# A nanobody against a DUF1488 family protein

The target is a DUF1488 family protein from Burkholderiaceae.

Target sequence: MSYEQTPGTLPIEISHDVRFTLTIDGVEQRFVISREALEDHFGYEVGRIGAAVEAFGRGKVRIFEVAVRKPNIGETDSIVITTFDF

Starting nanobody, numbered sequentially along the chain: QVQLVESGGGLVQAGDSLTLSCAASGRTSSILRMGWFRQHPGKEREFVASIRWSDGSTYYADSVKGRFTISRDDVKNMVYLQMNSLKPEDTAVYYCAAKTRSLDSSGYRLPPYWGQGTQVTVSS

Modelled complex:
């Protein structure tokens, strides 16, 4: 299985969550990792601008490993990752 | 070990309110976060809401924001889901989940504990 952050995309904070896109075996899939997962596992400091994306960056390797194991890749517009996935 | 028991499901009409309860027992001192998931027929479980046990901070899926409220009673080890303005698309089996700080023998966090589920059916 081959995966990477989809070229031309960047992780973006949306409503305190972080949206990101991976290409997984040639299939583009959007994900959203929840604020609470970033708090629980990756040191998100609530209330500071940019903190969610920074926390995402700290956890990127593990977040990608979790993301590619989620069910229904290629079958839905967006897949949510929560604290319960870690 | 943590054991979870959901209750409060049932058949209601669109626009009604319903409160689900989840009783946690066992090694509850290790609980990091509790939450609710739901499973529509033929679909994977989807996240609904969670509450961090230490400070009560909450997080909601977009589809339920403004309609659902998660709360806790940390003395009774209870978690509640108040569901208002119910819609037919809220019809699902609702599961209580607990994430703990506990680690397995390899140093990884254990998977979540799950209840058996409670059915909520919202008729139009």
């Amino acid at each position: 299985m081959s995966y990477e952050q989809t070229p031309g995309t960047l992780p973006i904070e949306i409503s305190h969550d972080v949206r990101f896109t991976l290409t997984i075996d040639g299939v583009e899939q959007r994900f959203v990792i929840s604020r609470e997962a970033l708090e629980d596992h990756f040191g998100y400091e609530v209330g500071r601008i940019g903190a969610a994306v920074e926390a995402f960056g700290r956890g990127k390797v593990r977040i990608f490993e979790v993301a590619v194991r989620k069910p229904n890749i290629g079958e839905t517009d967006s897949i949510v990752i929560t604290t319960f996935d870690f | 070990q943590v054991q979870l028991v959901e209750s409060g499901g049932g058949l209601v009409q669109a626009g009604d309110s319903l409160t689900l309860s989840c009783a946690a027992s066992g090694r509850t001192s290790s609980i990091l976060r509790m939450g609710w998931f739901r499973q529509h027929p033929g679909k994977e479980r989807e996240f609904v809401a969670s509450i961090r046990w230490s400070d009560g901070s909450t997080y909601y899926a977009d589809s339920v924001k403004g309609r659902f409220t998660i709360s806790r009673d940390d003395v009774k080890n209870m978690v509640y889901l108040q569901m208002n303005s119910l819609k037919p698309e809220d019809t699902a089996v609702y599961y209580c989940a607990a994430k703990t700080r506990s680690l397995d023998s390899s140093g990884y966090r254990l998977p979540p504990y799950w209840g058996q589920g409670t059915q909520v059916t919202v008729s139009s």

All structures and outcomes described here were computed, and none was measured in an experiment.

## 1. Y59H

Y59H, in the binder's CDR2, was predicted to be very harmful. The tyrosine had hydrogen-bonded to target D17 and rested against S34, R35 and E36, whereas the histidine variant could not be placed reliably on the target. Histidine is also aromatic and polar, but it is shorter and may have been unable to reach D17 while covering the same surface.

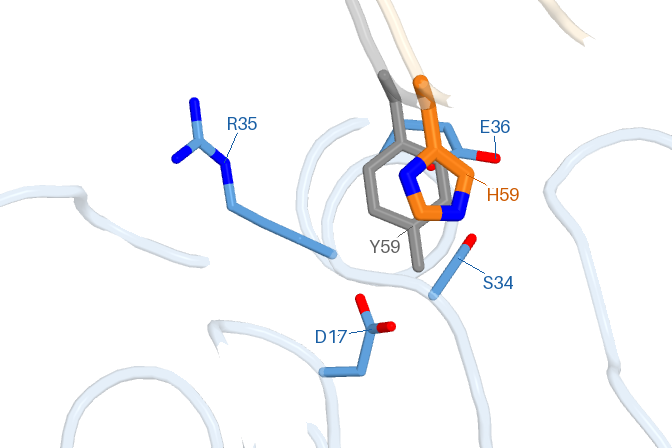
Y59H near target D17, S34, R35 and E36, with the old side chain in gray, the new one in orange and target residues in blue. Only one of the repeated predictions is pictured each time, with dashes for its possible hydrogen bonds; a bond that most other predictions lack is treated as absent in the text.

## 2. Y59I

With Y59I, the nanobody was predicted to bind much more weakly, and no dependable binding geometry emerged. Isoleucine has neither a flat ring to lay against the target nor a hydroxyl to offer D17. Hydrophobic bulk alone was apparently a poor substitute on this polar surface.

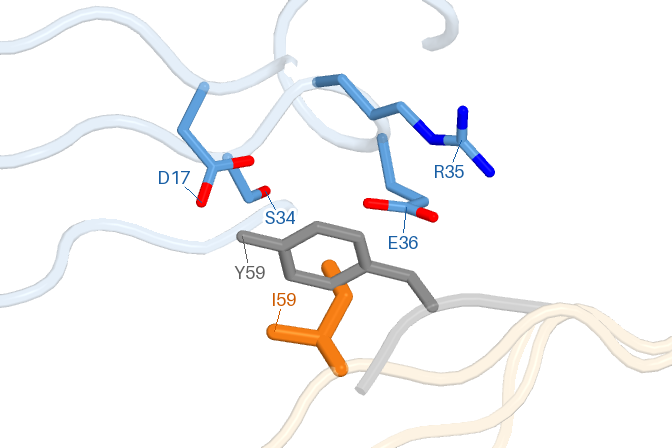
Y59I beside target D17, S34, R35 and E36.

## 3. G35W

The CDR1 mutation G35W was predicted to do severe harm. The binder's glycine had only grazed target F84, and the tryptophan variant had no well-defined complex. A slight contact need not mean spare room: the absence of a side chain may have been what let F84 approach the neighboring binder residues F37 and A97.

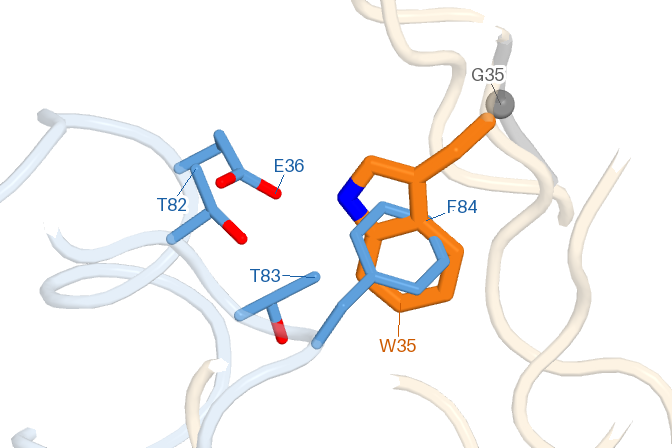
G35W laid onto the earlier design's pose, with target E36, T82, T83 and F84.

## 4. R33K

Much weaker binding was predicted for R33K, also in CDR1. The arginine had formed salt bridges with E36, E39 and D40 on an acidic target helix and had touched T83. Lysine kept the charge, yet the variant's placement became uncertain. Positive charge alone was evidently insufficient, perhaps because a lysine amine cannot reproduce the geometry of arginine's broad, flat tip.

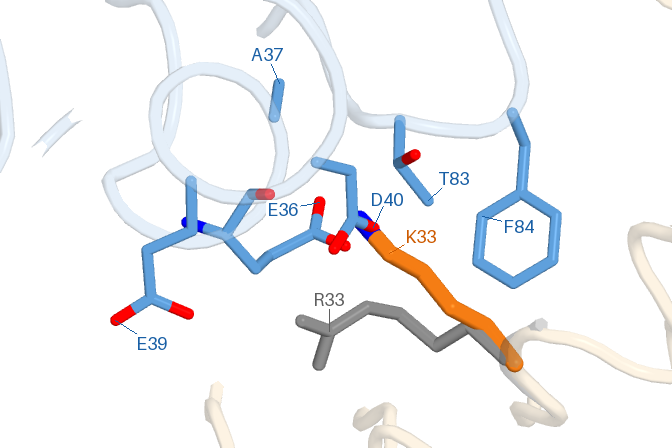
R33K laid onto the earlier design's pose, with target E36, A37, E39, D40, T83 and F84.

## 5. G35F+R109H

Together, G35F+R109H were predicted to be highly harmful. Binder G35 had lain at the edge of target F84, and R109, in CDR3, had leaned on target H41. The variant gave no trustworthy arrangement in which to inspect the replacements. Crowding by phenylalanine would fit the result for G35W, but the effects of the two mutations could not be separated.

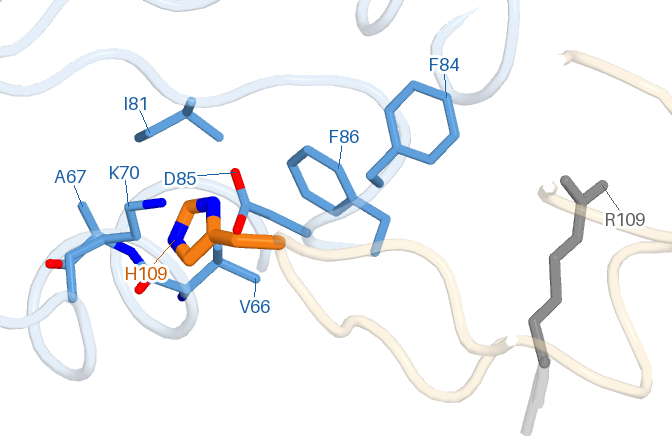
R109H laid onto the earlier design's pose, with target V66, A67, K70, I81, F84, D85 and F86.

## 6. R109Q

R109Q was predicted to bind more tightly and became the best design so far. Where arginine had simply rested on target H41, glutamine made a hydrogen bond to it, and binder S50 gained another to target E36. The arginine had formed no salt bridge, so its charge was probably dispensable, and a smaller, neutral side chain may have fitted more easily beside the histidine.

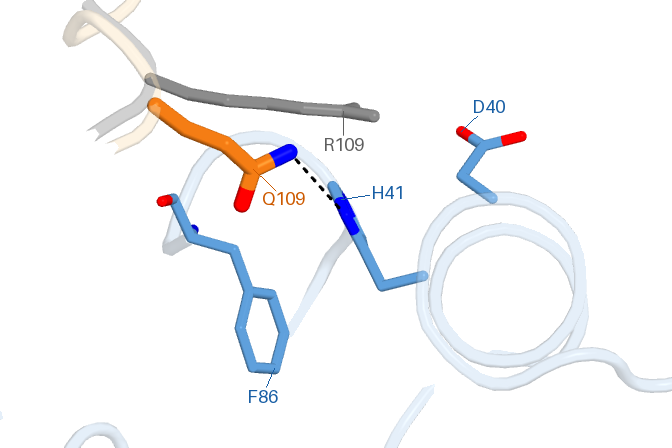
R109Q with target D40, H41 and F86.

## 7. T58S+Y59R

The CDR2 pair T58S+Y59R was predicted to be harmful relative to the R109Q design. T58 had made a backbone hydrogen bond with target R35, but serine kept no consistent contact. R59 formed salt bridges with target D17 and E36 while giving up the tyrosine's contacts with S34 and R35. Elsewhere, binder K99 reached target H41 and the backbone of F86, and the bond from S50 to E36 disappeared.

The new charge pairs seemingly did not repay the lost fit, although neither mutation could be blamed individually.

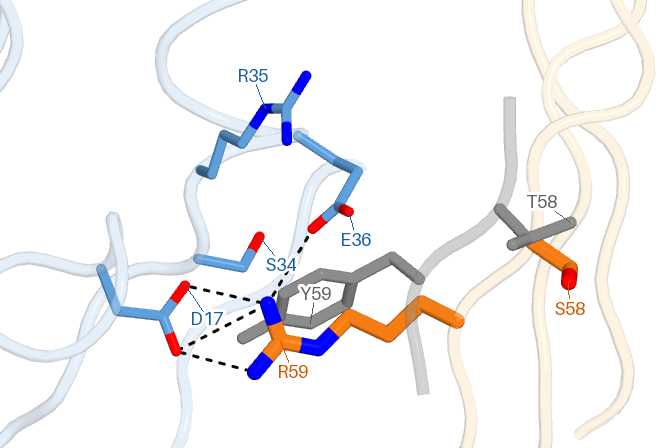
T58S+Y59R with target D17, S34, R35 and E36.

## 8. G35E

Adding G35E to the R109Q design led to a prediction of much weaker binding. The glycine's faint contact with target F84 gave way to an unresolved binding mode. Glutamate would bring charge beside an aromatic ring, but the uncharged tryptophan had also fared badly, so lack of space was the simplest shared explanation.

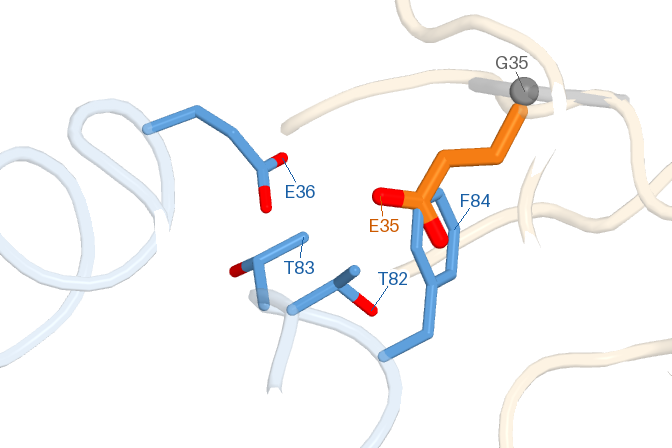
G35E laid onto the earlier design's pose, with target E36, T82, T83 and F84.

## 9. R33T+Y108F

R33T+Y108F was predicted to bind much more tightly, and both mutations joined R109Q in the best design so far. Threonine surrendered the arginine's salt bridges with target E36, E39 and D40, hydrogen-bonded to E36 instead, and stayed against T83 and F84. Position 108, in CDR3, had no persistent target contact as either tyrosine or phenylalanine.

The surrounding interface adjusted. Binder E46 gained a hydrogen bond to target N72, F47 met V80, and R52 met E36. Meanwhile, binder L32 left D40, and S50 lost its bond to E36 and most of its contact with F84. A compact residue at 33 may have let the framework settle more closely, with R52 still supplying charge to the acidic helix. Because the mutations came together, the gain belonged to the pair.

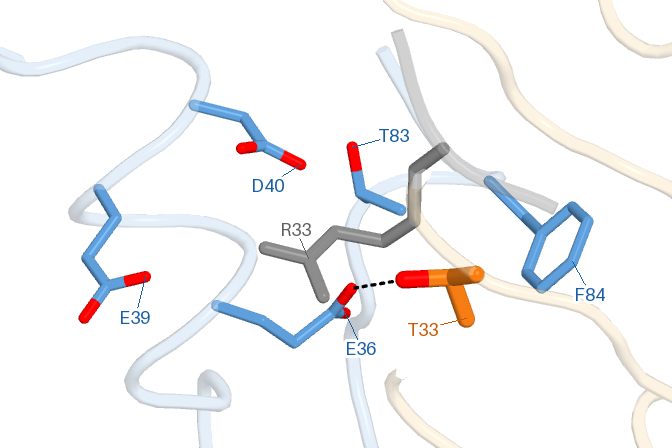
R33T with target E36, E39, D40, T83 and F84.

## 10. S50Y+R52N

Against this new best design, the CDR2 mutations S50Y+R52N were predicted to be very harmful. S50 had only brushed target T82 and F84, while R52 had lain along E36 and formed salt bridges with E39 and D40. The variant shifted toward the target's N-terminal segment, with Y50 on P7 and G8, and N52 on L10.

The binder's hydrogen bonds from T33 to E36 and from E46 to N72 were lost, as was the contact of F47 with V80. Added bulk at 50, lost charge at 52, or both could have dislodged it.

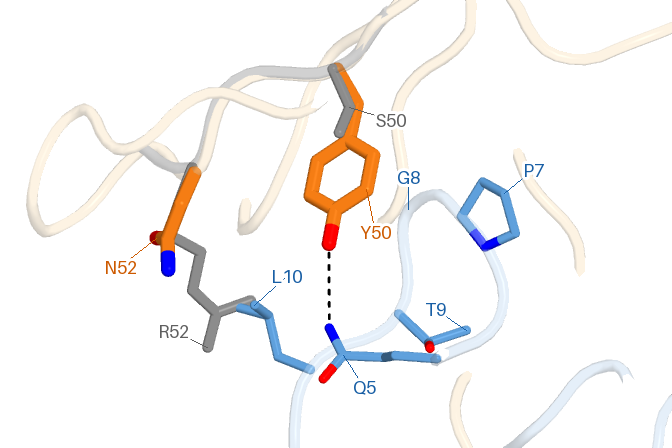
S50Y+R52N with the old binder laid onto the new pose, showing target Q5, P7, G8, T9 and L10.

## 11. R52T

On its own, R52T was predicted to weaken binding sharply. Threonine still touched target E36, but the salt bridges with E39 and D40 vanished, and binder Y59 lost a hydrogen bond to the backbone of target R35. With position 33 already neutral, R52 had probably become the main charged partner of the acidic helix, a role that a short, uncharged side chain could not fill.

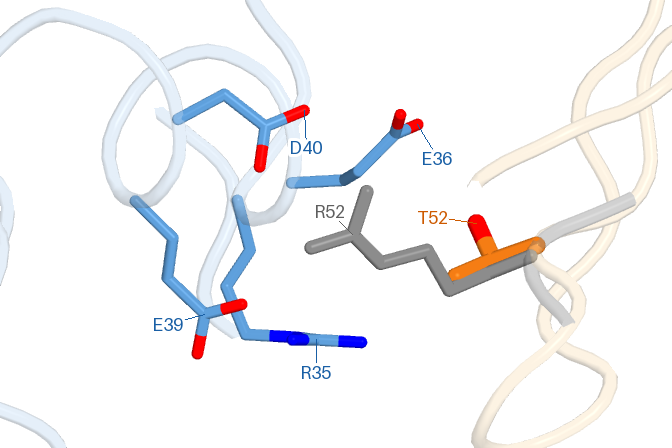
R52T with target R35, E36, E39 and D40.

## 12. S50R

S50R was also predicted to be strongly harmful. The serine had made only glancing contact with target T82 and F84, and the arginine variant found no convincing placement. Although the acidic E36 lay nearby, there was probably too little room for a long side chain, which would also be consistent with the displaced variant containing S50Y.

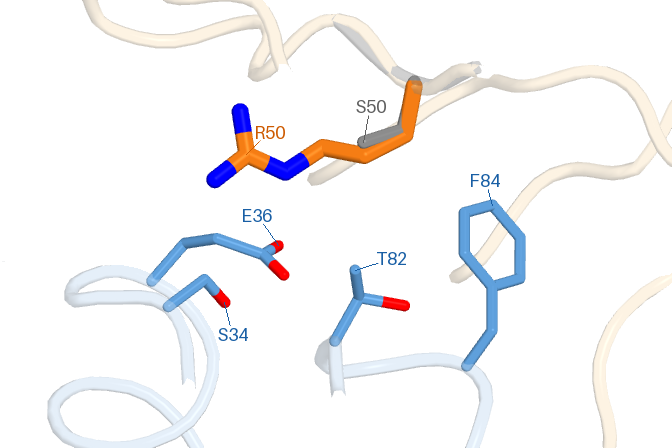
S50R laid onto the earlier design's pose, with target S34, E36, T82 and F84.

## 13. Y59R

Y59R, this time without T58S, was predicted to bind much more weakly than the best design so far. The tyrosine had hydrogen-bonded to target D17 and the backbone of R35 while covering S34 and V80. Arginine paired with D17 and E36 and still touched S34, but no longer engaged R35 or V80.

Binder R52 made added contact with E39, yet the links from T33 to E36, E46 to N72 and F47 to V80 all disappeared. Taken with the histidine and isoleucine variants, this suggested that tyrosine's ring and hydroxyl together helped to seat the wider interface.

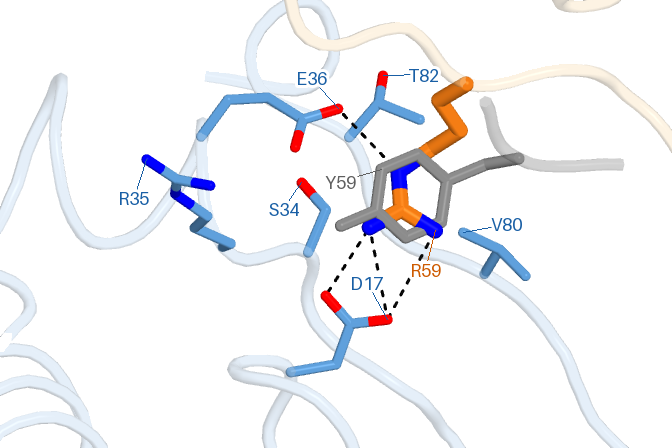
Y59R with target D17, S34, R35, E36, V80 and T82.

## 14. T33R+K99F

The prediction for T33R+K99F, which restored the original CDR1 arginine and altered CDR3, was much weaker binding. Both T33 and K99 had rested on target T83 and F84, and T33 had also bonded to E36. No reliable complex remained. Two bulkier residues may have crowded the same patch, though the harm could have come from either alone.

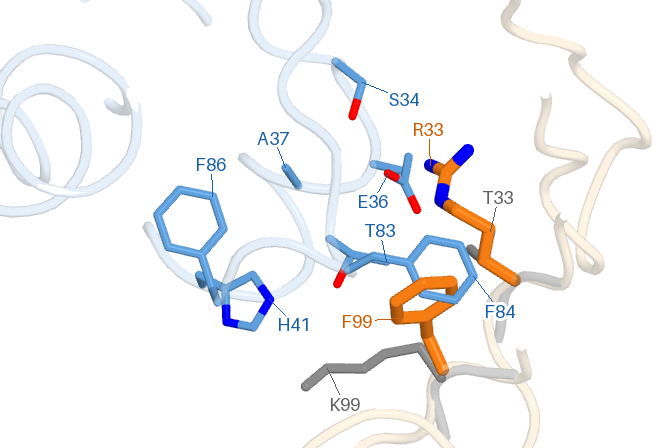
T33R+K99F laid onto the earlier design's pose, with target S34, E36, A37, H41, T83, F84 and F86.

## 15. K99L

K99L alone was predicted to be severely harmful. Lysine had lain against target T83 and F84, a contact that might seem to suit leucine, but the variant's position on the target was indeterminate. The contacts did not fully explain this. Leucine, like phenylalanine, lacks lysine's slender, flexible chain and charged tip, and either feature could have mattered.

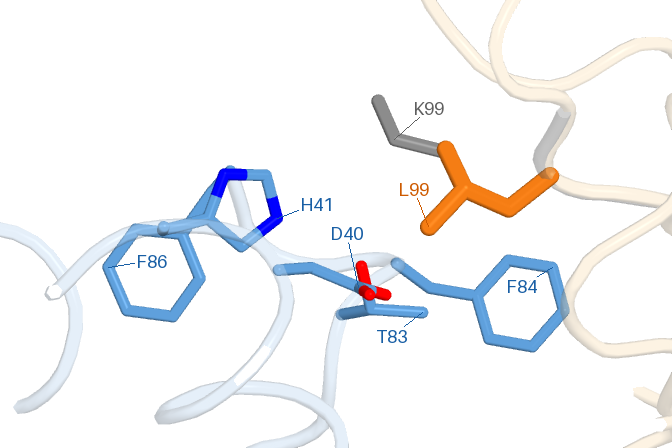
K99L laid onto the earlier design's pose, with target D40, H41, T83, F84 and F86.

## 16. Q109M

Q109M was predicted to be helpful and was kept. Methionine gave up glutamine's hydrogen bond to target H41 and instead lay against both D40 and H41. That bond was therefore not essential. Since glutamine had improved on arginine and methionine on glutamine, the site appeared to favor a neutral, flexible side chain that could follow the helix surface.

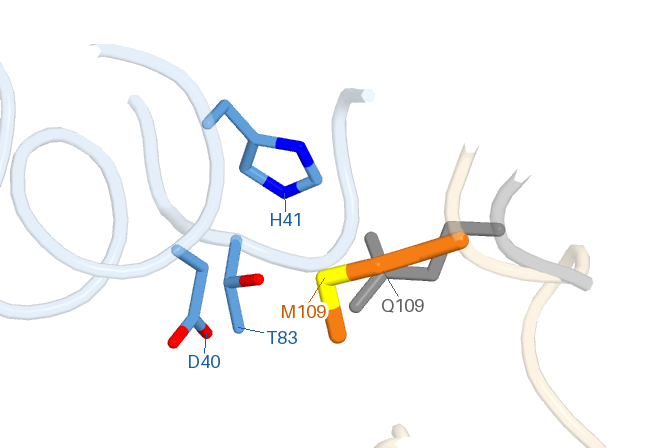
Q109M with target D40, H41 and T83.

## The final design

The best design overall carried R33T+Y108F+R109M relative to the start. It was predicted to bind much more tightly than the starting nanobody, with a confidently modelled interface.

Final sequence: QVQLVESGGGLVQAGDSLTLSCAASGRTSSILTMGWFRQHPGKEREFVASIRWSDGSTYYADSVKGRFTISRDDVKNMVYLQMNSLKPEDTAVYYCAAKTRSLDSSGFMLPPYWGQGTQVTVSS

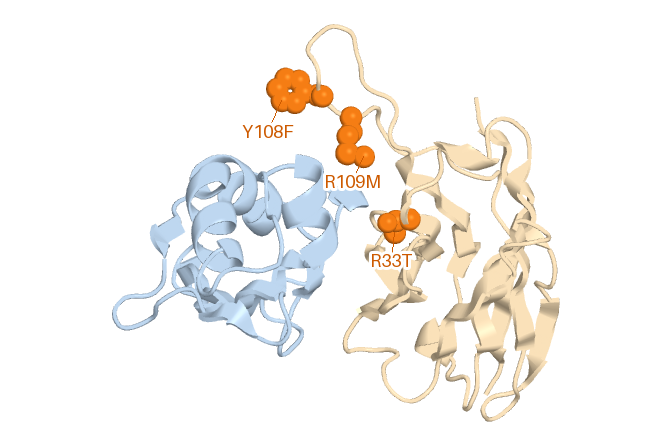
The whole final complex, with the target in pale blue, the binder in pale orange and the side chains that differ from the start as orange spheres.

## What the predictions favor for this target

The predictions favored a close fit around target F84, which was surrounded by binder T33, F37, A97, K99 and P112. Nearby, glycine at 35 and serine at 50 were best left small, and lysine at 99 fared better than leucine. Threonine at 33 was favored in combination with F108, which touched target R62 in the final model.

On the target's acidic helix, the preferred binder residues were arginine at 52, pairing with E39 and D40, and a neutral, flexible residue at 109, with methionine the best tried. Tyrosine at 59 outperformed every replacement, linking target D17, S34, V80 and the backbone of R35.

Further support came from binder D55 and S57 at target R35, E46 at N72, and F47 at V80 and T82. Binder D62 bonded to the backbone of target S78 but sat near the like-charged D77, a possible weakness that went untested.

The changes to avoid, according to these predictions, were adding bulk at binder positions 35 and 50, removing the charge at 52, putting a hydrophobic residue at 99, and trading the fit of Y59 for extra salt bridges.